The target was a glyoxalase from the Rhodococcus erythropolis group, or possibly one domain of it: MAFDISALNPKQQEVVAFWQGYNVPGEWRLGATDERGATEVFMKGDGFEWSILIEPNGEMATQERRDGGEWETGIEI

The starting binder was a nanobody, numbered here sequentially rather than by an antibody scheme: QVQLQESGGGSVQAGGSLRLSCVASGSSFRPLRMDWYRQAPGKQRELVAGITVVGTAKYGDFVKGRFTISRDNAKNTVYLQMDSLKPEDTAVYYCAALGLDDNGRFARYWGHGTQVTVSS

A model of the two together, with the target as the first chain:
């Protein structure tokens, strides 16, 4: 499936664009959106993966994992 | 590599104002969040204000509307407007930035600090 974030609000789209601006090689995938509008996005790189939960106001929480291992809590932004 | 340079500190009388600036420089560092912390002698470093790349701001409880954080992403610069200053605000103010390092890992960087002195 193509990575399409057009349904996210402008602040959430800006967050995704900022992360993409790091130019880290990998594939982006759209995750679930909950009832509050918080949306998870994933980036799968070489031997690692990010999970970024993006709140409607643009606040974010991150997780990462290595080689399909357990998710480890990153840093609240 | 990544360097944070604070400016705008100094001495002011109670009730006065100061504006702090912090510029992130070196390489293509892209901060996801920039913060101001402060530390008075004998006290722990405490968060004053933080702002995300999308402009969402938060403040320490002691700020009570007196300070305003803002950010210019094009200049990798964060500002702290401090109004209604009190002697209790006397401290070294530190800029901090959170982003990714060259390996895609989360990293936090600190400035050297700028002294703010508020006399009664």
């Amino acid at each position: 499936m193509a990575f399409d974030i057009s349904a996210l609000n402008p602040k959430q789209q800006e967050v995704v664009a900022f992360w993409q601006g790091y130019n880290v090689p990998g594939e982006w995938r759209l995750g679930a959106t909950d009832e509050r509008g918080a949306t998870e996005v994933f980036m799968k790189g070489d031997g690692f993966e990010w999970s970024i939960l993006i709140e409607p106001n643009g606040e974010m929480a991150t997780q990462e994992r290595r080689d399909g291992g357990e998710w480890e809590t990153g840093i609240e932004i | 590599q990544v360097q944070l340079q604070e400016s705008g500190g100094g001495s002011v009388q109670a009730g006065g104002s100061l504006r702090l600036s912090c510029v992130a420089s070196g390489s293509s560092f892209r901060p996801l969040r920039m913060d101001w912390y402060r530390q008075a002698p004998g006290k722990q470093r405490e968060l004053v204000a933080g702002i995300t790349v999308v402009g969402t701001a938060k403040y320490g409880d002691f700020v009570k509307g007196r300070f305003t954080i803002s950010r210019d992403n094009a200049k990798n610069t964060v500002y702290l407007q401090m109004d209604s200053l009190k002697p209790e605000d006397t401290a070294v103010y530190y800029c901090a930035a959170l982003g990714l390092d060259d390996n895609g890992r989360f990293a936090r960087y600190w400035g050297h600090g700028t002294q703010v002195t508020v006399s009664s």

The site combined a helical stretch of the target, bearing Phe18, Trp19 and Tyr22, with strands bearing Trp50, Glu64 and Ile75. The nanobody's CDR1 lay against the helical aromatics, CDR2 reached Glu14, Val15 and Asn57, and CDR3 spanned helix and strands.

Every structure and binding effect you will meet was computed, and none was measured. Each candidate was made from the best design so far, which I'll call the reference, and compared with it. Mutations always refer to the nanobody.

## Candidate 1: L100M and R105K

We began with L100M and R105K, which together were predicted to be neutral. Met100 kept leucine's contacts with the target's Tyr22 and Trp50, trading Trp19 for Val24. Lys105 lost arginine's salt bridge to the target's Glu64 and found no lasting partner. The bridge looked dispensable, though the paired changes could have offset each other. The reference stayed.

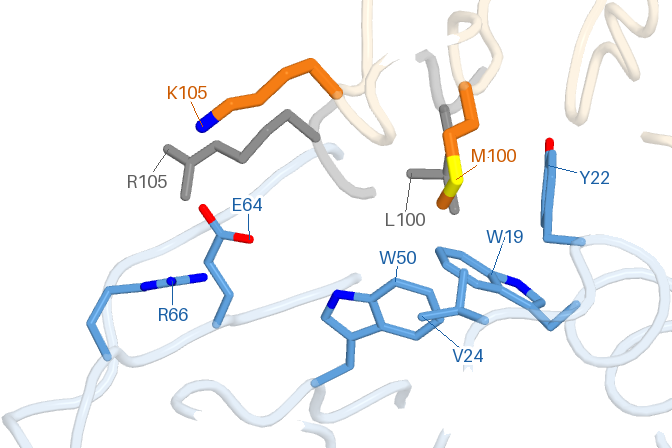
L100M and R105K, with old side chains gray, new ones orange, and target residues, including Trp19, Tyr22 and Glu64, blue. Each close-up shows one of several predicted models, with close polar atoms joined by dashes; the text counts only contacts that most of the models share.

## Candidate 2: R105F

R105F was predicted to leave binding about the same. Arg105 had paired with the target's Glu64 but also sat near its positively charged Arg66, while phenylalanine simply rested against Arg66. Losing an attraction and a repulsion together may have evened out. The mutation was not kept.

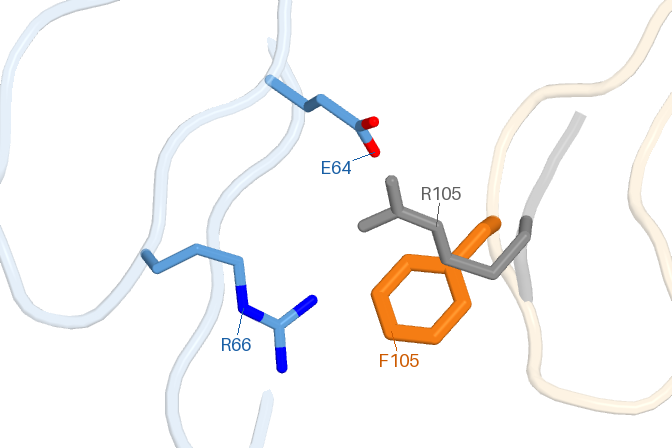
R105F with the target's Glu64 and Arg66.

## Candidate 3: F106L

F106L, also in CDR3, was predicted to improve binding. Phenylalanine had touched the target's Trp19, Thr62 and Gly74, whereas leucine met Ile75 and Ile77. A smaller, more flexible hydrophobic side chain may have fitted these strands more comfortably than a rigid ring. This became the reference.

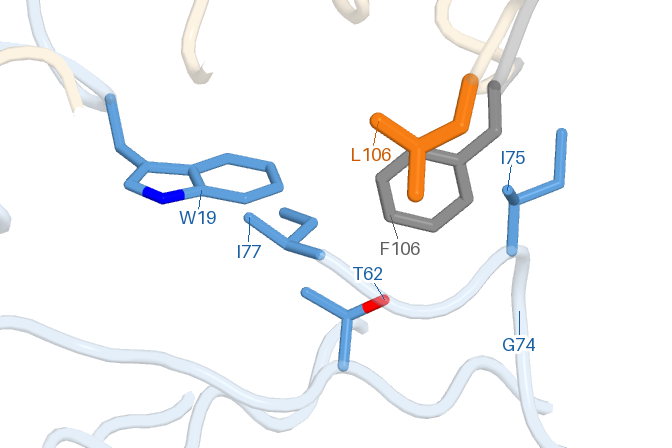
F106L with the target's Trp19, Thr62, Gly74, Ile75 and Ile77.

## Candidate 4: L32P and T56I

Combining L32P with T56I was predicted to destabilize the complex severely. Leu32 had nestled against the target's Phe18, Trp19, Tyr22 and Ile77, and Thr56 had hydrogen-bonded to the backbone of its Asn57. The candidate could not be placed reliably. Proline restricts a loop and isoleucine lacks threonine's hydroxyl, so either could have been responsible. Both were discarded.

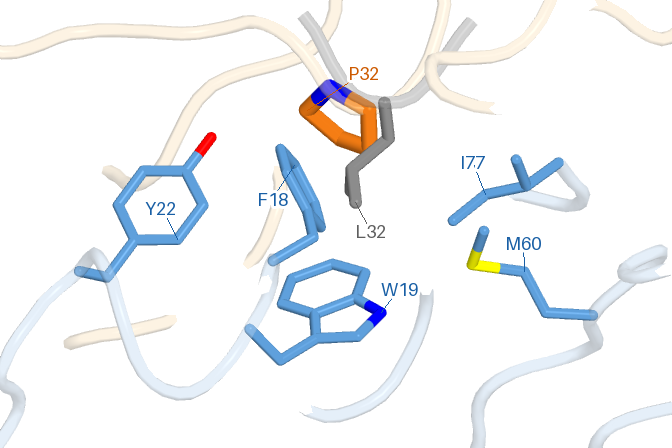
L32P with the target's Phe18, Trp19, Tyr22, Met60 and Ile77.

## Candidate 5: G104V

With G104V, the nanobody was predicted to bind more tightly. Glycine had only grazed the target's Trp50, but valine reached Val24, Phe48 and Trp50, presumably covering a hydrophobic patch that had gone largely unused. The neighboring Arg105 also gained a salt bridge to the target's Glu72. Val104 joined Leu106 in the reference.

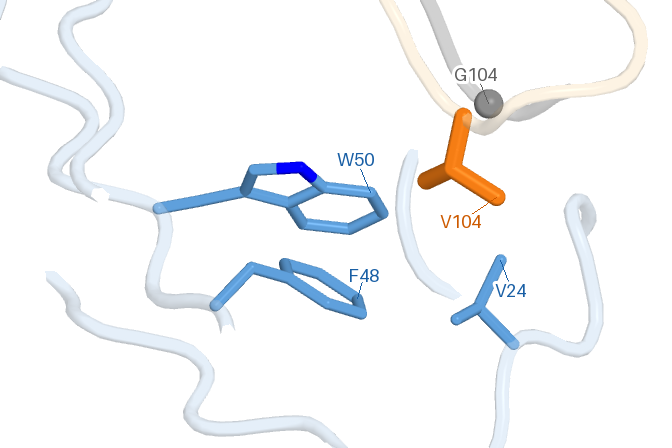
G104V with the target's Val24, Phe48 and Trp50.

## Candidate 6: V53F

V53F, in CDR2, was predicted to impair binding. Valine had touched the target's Phe18, and the ring added Glu14, Val15 and Met60. However, the nanobody's Val54 lost its hold on Val15, so the bulkier residue may have gained contacts at its neighbor's expense. Val53 stayed.

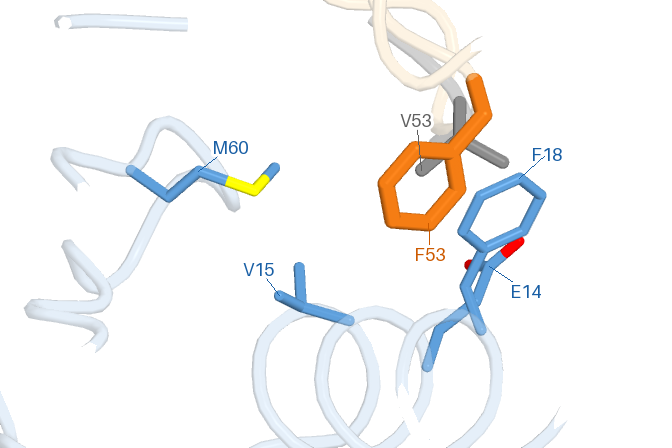
V53F with the target's Glu14, Val15, Phe18 and Met60.

## Candidate 7: R33T

The CDR1 mutation R33T was predicted to be deleterious. Threonine touched the target's Ile77 just as arginine had, while the nanobody's Thr56 and Leu98 gained contacts with Asn57 and Ile75, respectively. Nothing there explained the decline. The reference was unchanged.

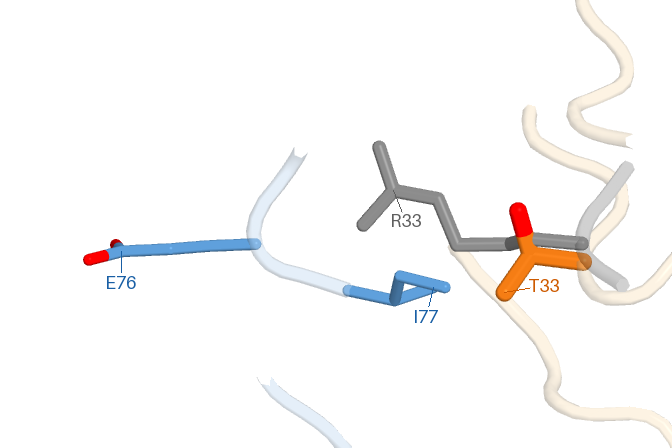
R33T with the target's Glu76 and Ile77.

## Candidate 8: L32A and R33T

Next came L32A together with R33T, a pair predicted to stabilize the complex. Alanine kept the target's Phe18 and Trp19 but gave up Tyr22 and Ile77. Residue 33 moved from Ile77 to the target's Met60, which the nanobody's Thr52 now touched too, although Val104 lost the target's Trp50.

Since R33T alone had fared worse, L32A made the difference, at least alongside threonine. Perhaps a smaller residue let the loops settle differently. Both mutations entered the reference.

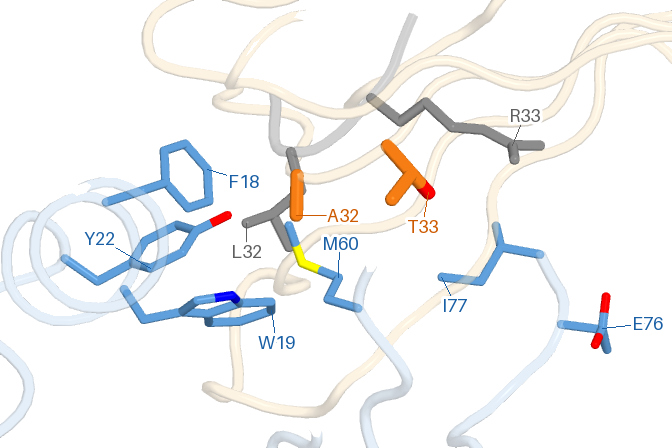
L32A and R33T with target residues including Phe18, Trp19, Met60 and Ile77.

## Candidate 9: R105S and L106H

A candidate carrying R105S and L106H was predicted to bind far worse. In the current reference, Arg105 paired with the target's Glu64, while Leu106 lay against Trp19, Thr62, Gln63, Glu64 and Gly74, its backbone hydrogen-bonded to Glu64 and Ile75. No dependable arrangement emerged for the candidate. Earlier tolerance at 105 cast suspicion on the polar histidine ring, but neither change was isolated, and neither was kept.

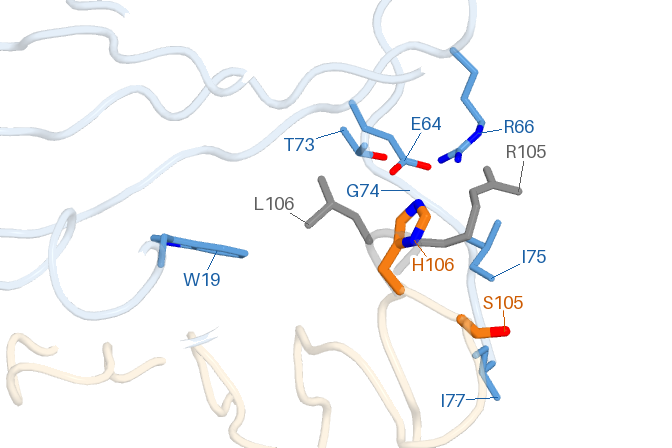
R105S and L106H laid onto the earlier design's pose, with target residues including Trp19, Glu64 and Ile75.

## Candidate 10: G99L

G99L was predicted to impair binding greatly. Like glycine, leucine merely brushed the target's Tyr22. Farther along CDR3, Arg105 lost the target's Ile75, and Leu106 lost Gln63 and Glu64. The loop may have needed glycine's small size or backbone freedom to seat those residues. Gly99 remained.

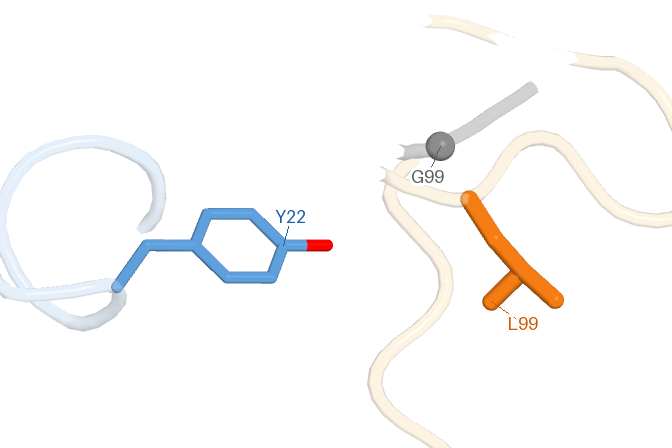
G99L with the target's Tyr22.

## Candidate 11: V54L and T56I

With V54L and T56I, the nanobody was predicted to bind much more weakly. Leu54 kept the target's Glu14 and Val15 but lost Gly58, and Ile56 exchanged the hydrogen bond to Asn57 for contacts with Gly58 and Glu59. The binder shifted, taking Thr33 and Thr52 off the target's Met60. Both candidates containing T56I had now fared badly, hinting that the hydroxyl mattered, though each carried another mutation. The pair was dropped.

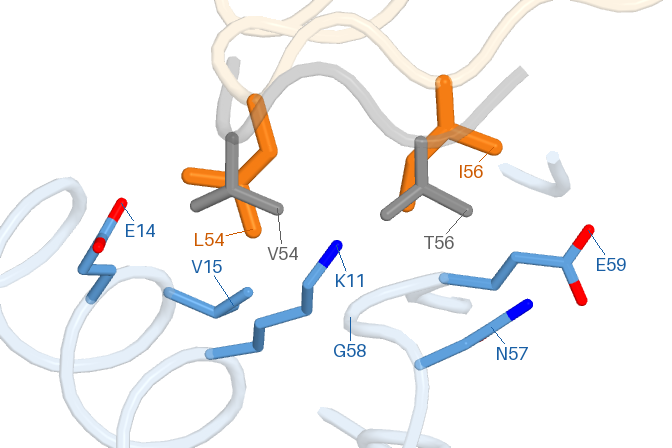
V54L and T56I with target residues including Glu14, Val15, Asn57 and Gly58.

## Candidate 12: V53F and L98M

V53F returned with L98M, and predicted binding was essentially unchanged. Phe53, like valine, touched only the target's Phe18. Met98 reached its Ile75, where leucine had just skimmed Thr62. Elsewhere, gains and losses were mixed, with Thr33 leaving the target's Met60 for Ile75. Because the reference had changed since V53F was tried alone, we could not credit methionine with a rescue. Neither was adopted.

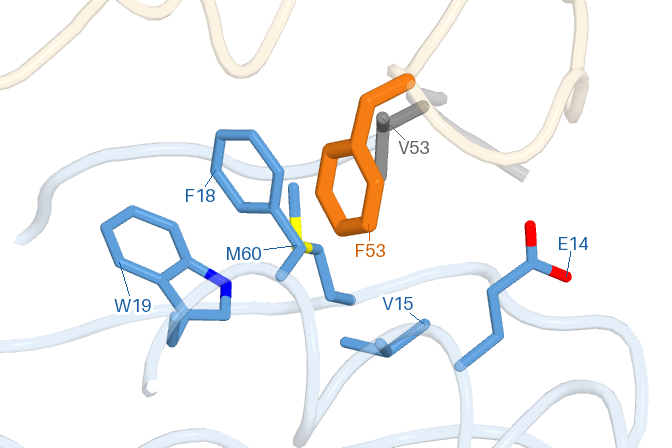
V53F with the target's Glu14, Val15, Phe18, Trp19 and Met60.

## Candidate 13: A107S

A107S was predicted to be strongly deleterious. Alanine's methyl group had rested on the target's Ile75, while serine held no consistent contact. Its neighbors suffered too: Arg105 lost Ile75, and Leu106 lost the target's Thr62. A hydroxyl was probably a poor match for this nonpolar spot, so Ala107 stayed.

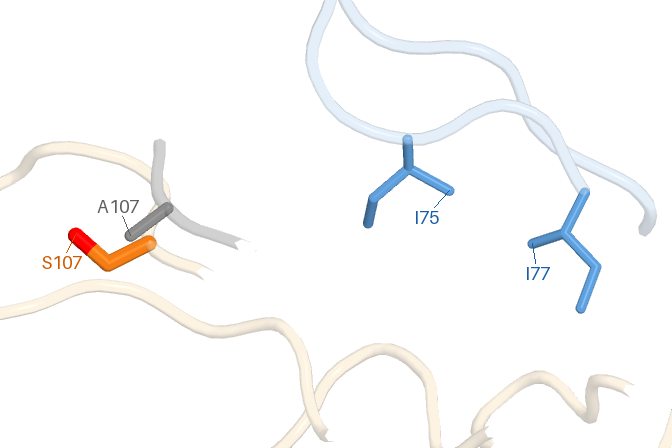
A107S with the target's Ile75 and Ile77.

## Candidate 14: V54D

For V54D, the prediction was a greatly destabilized complex. Valine had lain against the target's Glu14, Val15 and Gly58. Aspartate formed a salt bridge with Lys11, but lost Val15 and Gly58 and brought its negative charge close to Glu14. Repulsion and lost hydrophobic contact plausibly outweighed the new bridge. The reference held.

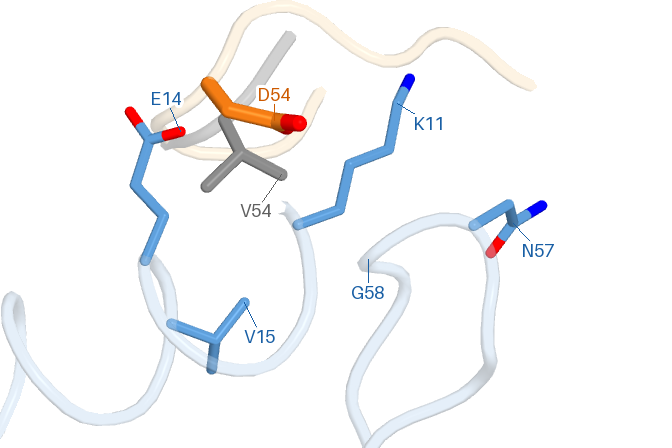
V54D with target residues including Lys11, Glu14, Val15 and Gly58.

## Candidate 15: R108K

The R108K mutation was predicted to be neutral. Lysine lost arginine's contact with the target's Glu76 but preserved the backbone hydrogen bonds to Ile75 and Ile77. That suggested the main chain did much of the work here. Arg108 was retained.

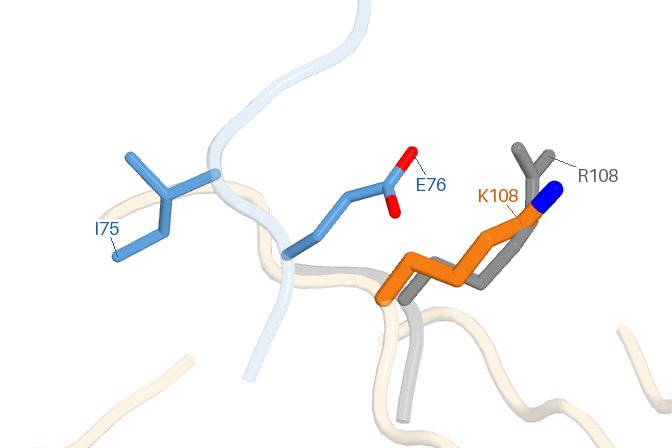
R108K with the target's Ile75 and Glu76.

## Candidate 16: L106Y

With L106Y, the nanobody was predicted to bind far worse. Leucine had fitted among the target's Trp19, Thr62, Glu64 and Gly74, but the tyrosine candidate yielded no trustworthy placement. Together with leucine's earlier advantage over phenylalanine, this suggested a space poorly suited to aromatic rings. Leu106 stayed.

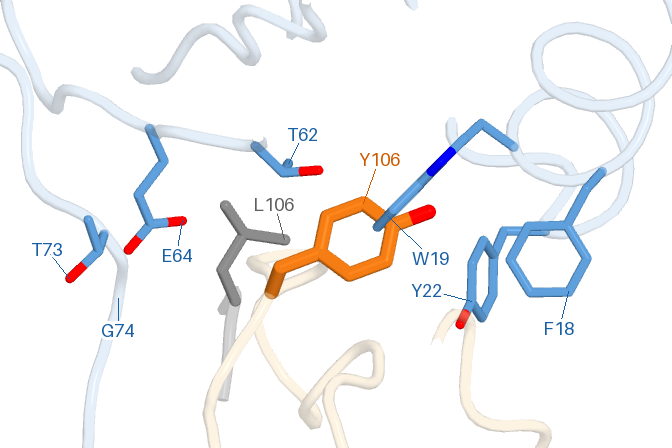
L106Y laid onto the earlier design's pose, with target residues including Trp19, Thr62, Glu64 and Gly74.

## Candidate 17: L100I

L100I was predicted to make little difference to binding. Isoleucine touched the same target aromatics as leucine: Trp19, Tyr22 and Trp50. Considering methionine as well, this patch seemed to accept hydrophobic side chains of similar size whatever their branching. The reference kept leucine.

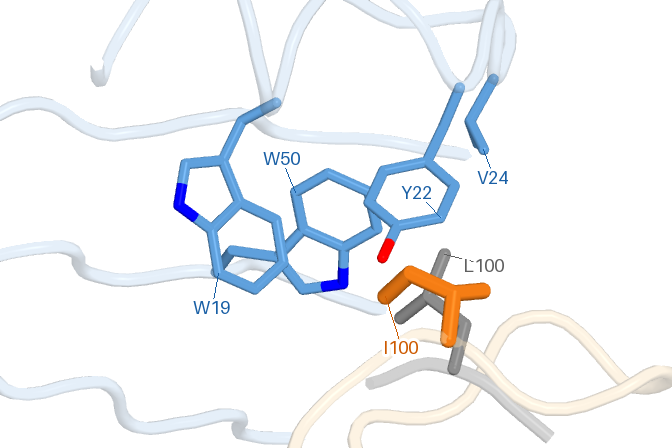
L100I with the target's Trp19, Tyr22, Val24 and Trp50.

## Candidate 18: G99S

G99S was predicted to weaken binding. Serine made a hydrogen bond to the target's Tyr22, which glycine had scarcely reached. Yet Arg105 again lost the target's Ile75, and the nanobody's Trp110 lost its backbone hydrogen bond with Ile77. As with leucine, a side chain here seemed to disturb the loop farther along. Serine was not kept.

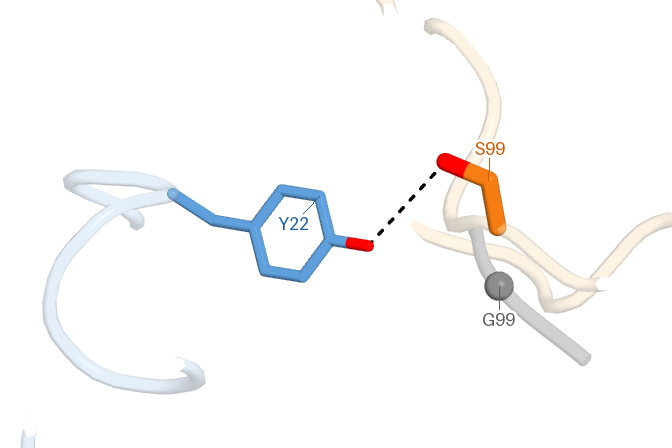
G99S with the target's Tyr22.

## Candidate 19: L100E and R108I

Together, L100E and R108I were predicted to impair binding severely. Glu100 kept none of leucine's contacts with the target's Trp19, Tyr22 and Trp50. The nanobody adopted a different pose, with Ile108 against the target's Val15, Phe18 and Met60 and its backbone no longer paired with Ile75 and Ile77. A charge in the aromatic patch was a plausible cause, but the mutations were not separated. Both were dropped.

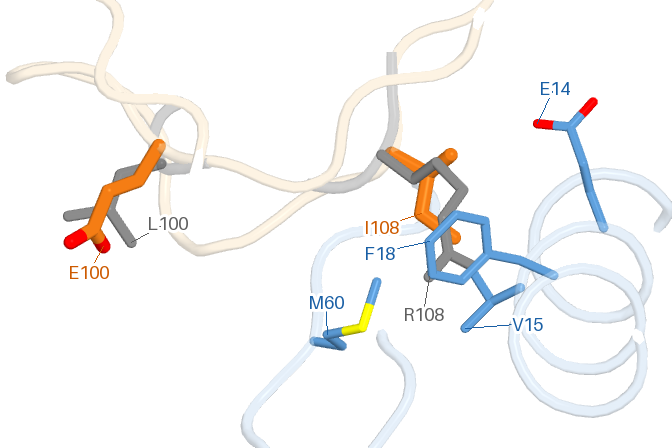
L100E and R108I, with the old binder laid onto the new pose and the target's Glu14, Val15, Phe18 and Met60 drawn.

## The design and its target

The best design overall was candidate 8, carrying L32A, R33T, G104V and F106L: QVQLQESGGGSVQAGGSLRLSCVASGSSFRPATMDWYRQAPGKQRELVAGITVVGTAKYGDFVKGRFTISRDNAKNTVYLQMDSLKPEDTAVYYCAALGLDDNVRLARYWGHGTQVTVSS

It was predicted to bind far better than the starting nanobody, with a confidently modelled interface.

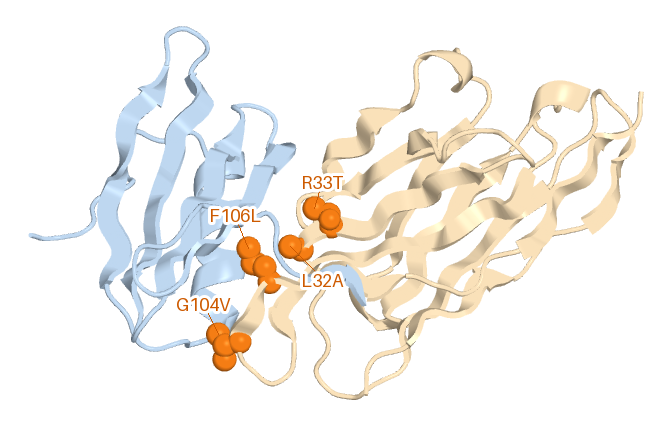
The whole final complex, with the target pale blue, the binder pale orange and side chains that differ from the start as orange spheres.

So what did this target want? The predictions favored moderately sized hydrophobic side chains in CDR3: leucine or isoleucine at 100 against the target's Trp19, Tyr22 and Trp50, valine at 104 against Val24 and Phe48, and leucine at 106 by Trp19 and Thr62. They also favored Gly99, and Ala107 against the target's Ile75. The backbones of binder residues 106, 108 and 110 paired with the target's strand at Ile75 and Ile77, while the side chains at 105 and 108 allowed some variation.

In the other loops, the predictions favored Ala32 and Thr33 as a pair, facing the target's Phe18, Trp19 and Met60. They supported keeping valines at 53 and 54 against the helix and, less certainly, Thr56 for its hydrogen bond to the target's Asn57. Arg30 hydrogen-bonded to the target's Phe18 and Tyr22 but was never varied.

The predictions argued against aromatic rings at 106, a side chain at 99, a hydroxyl at 107, and negative charge at 54 or, probably, 100. On this surface, a new hydrogen bond or salt bridge was not expected to pay if it disturbed the fit around it.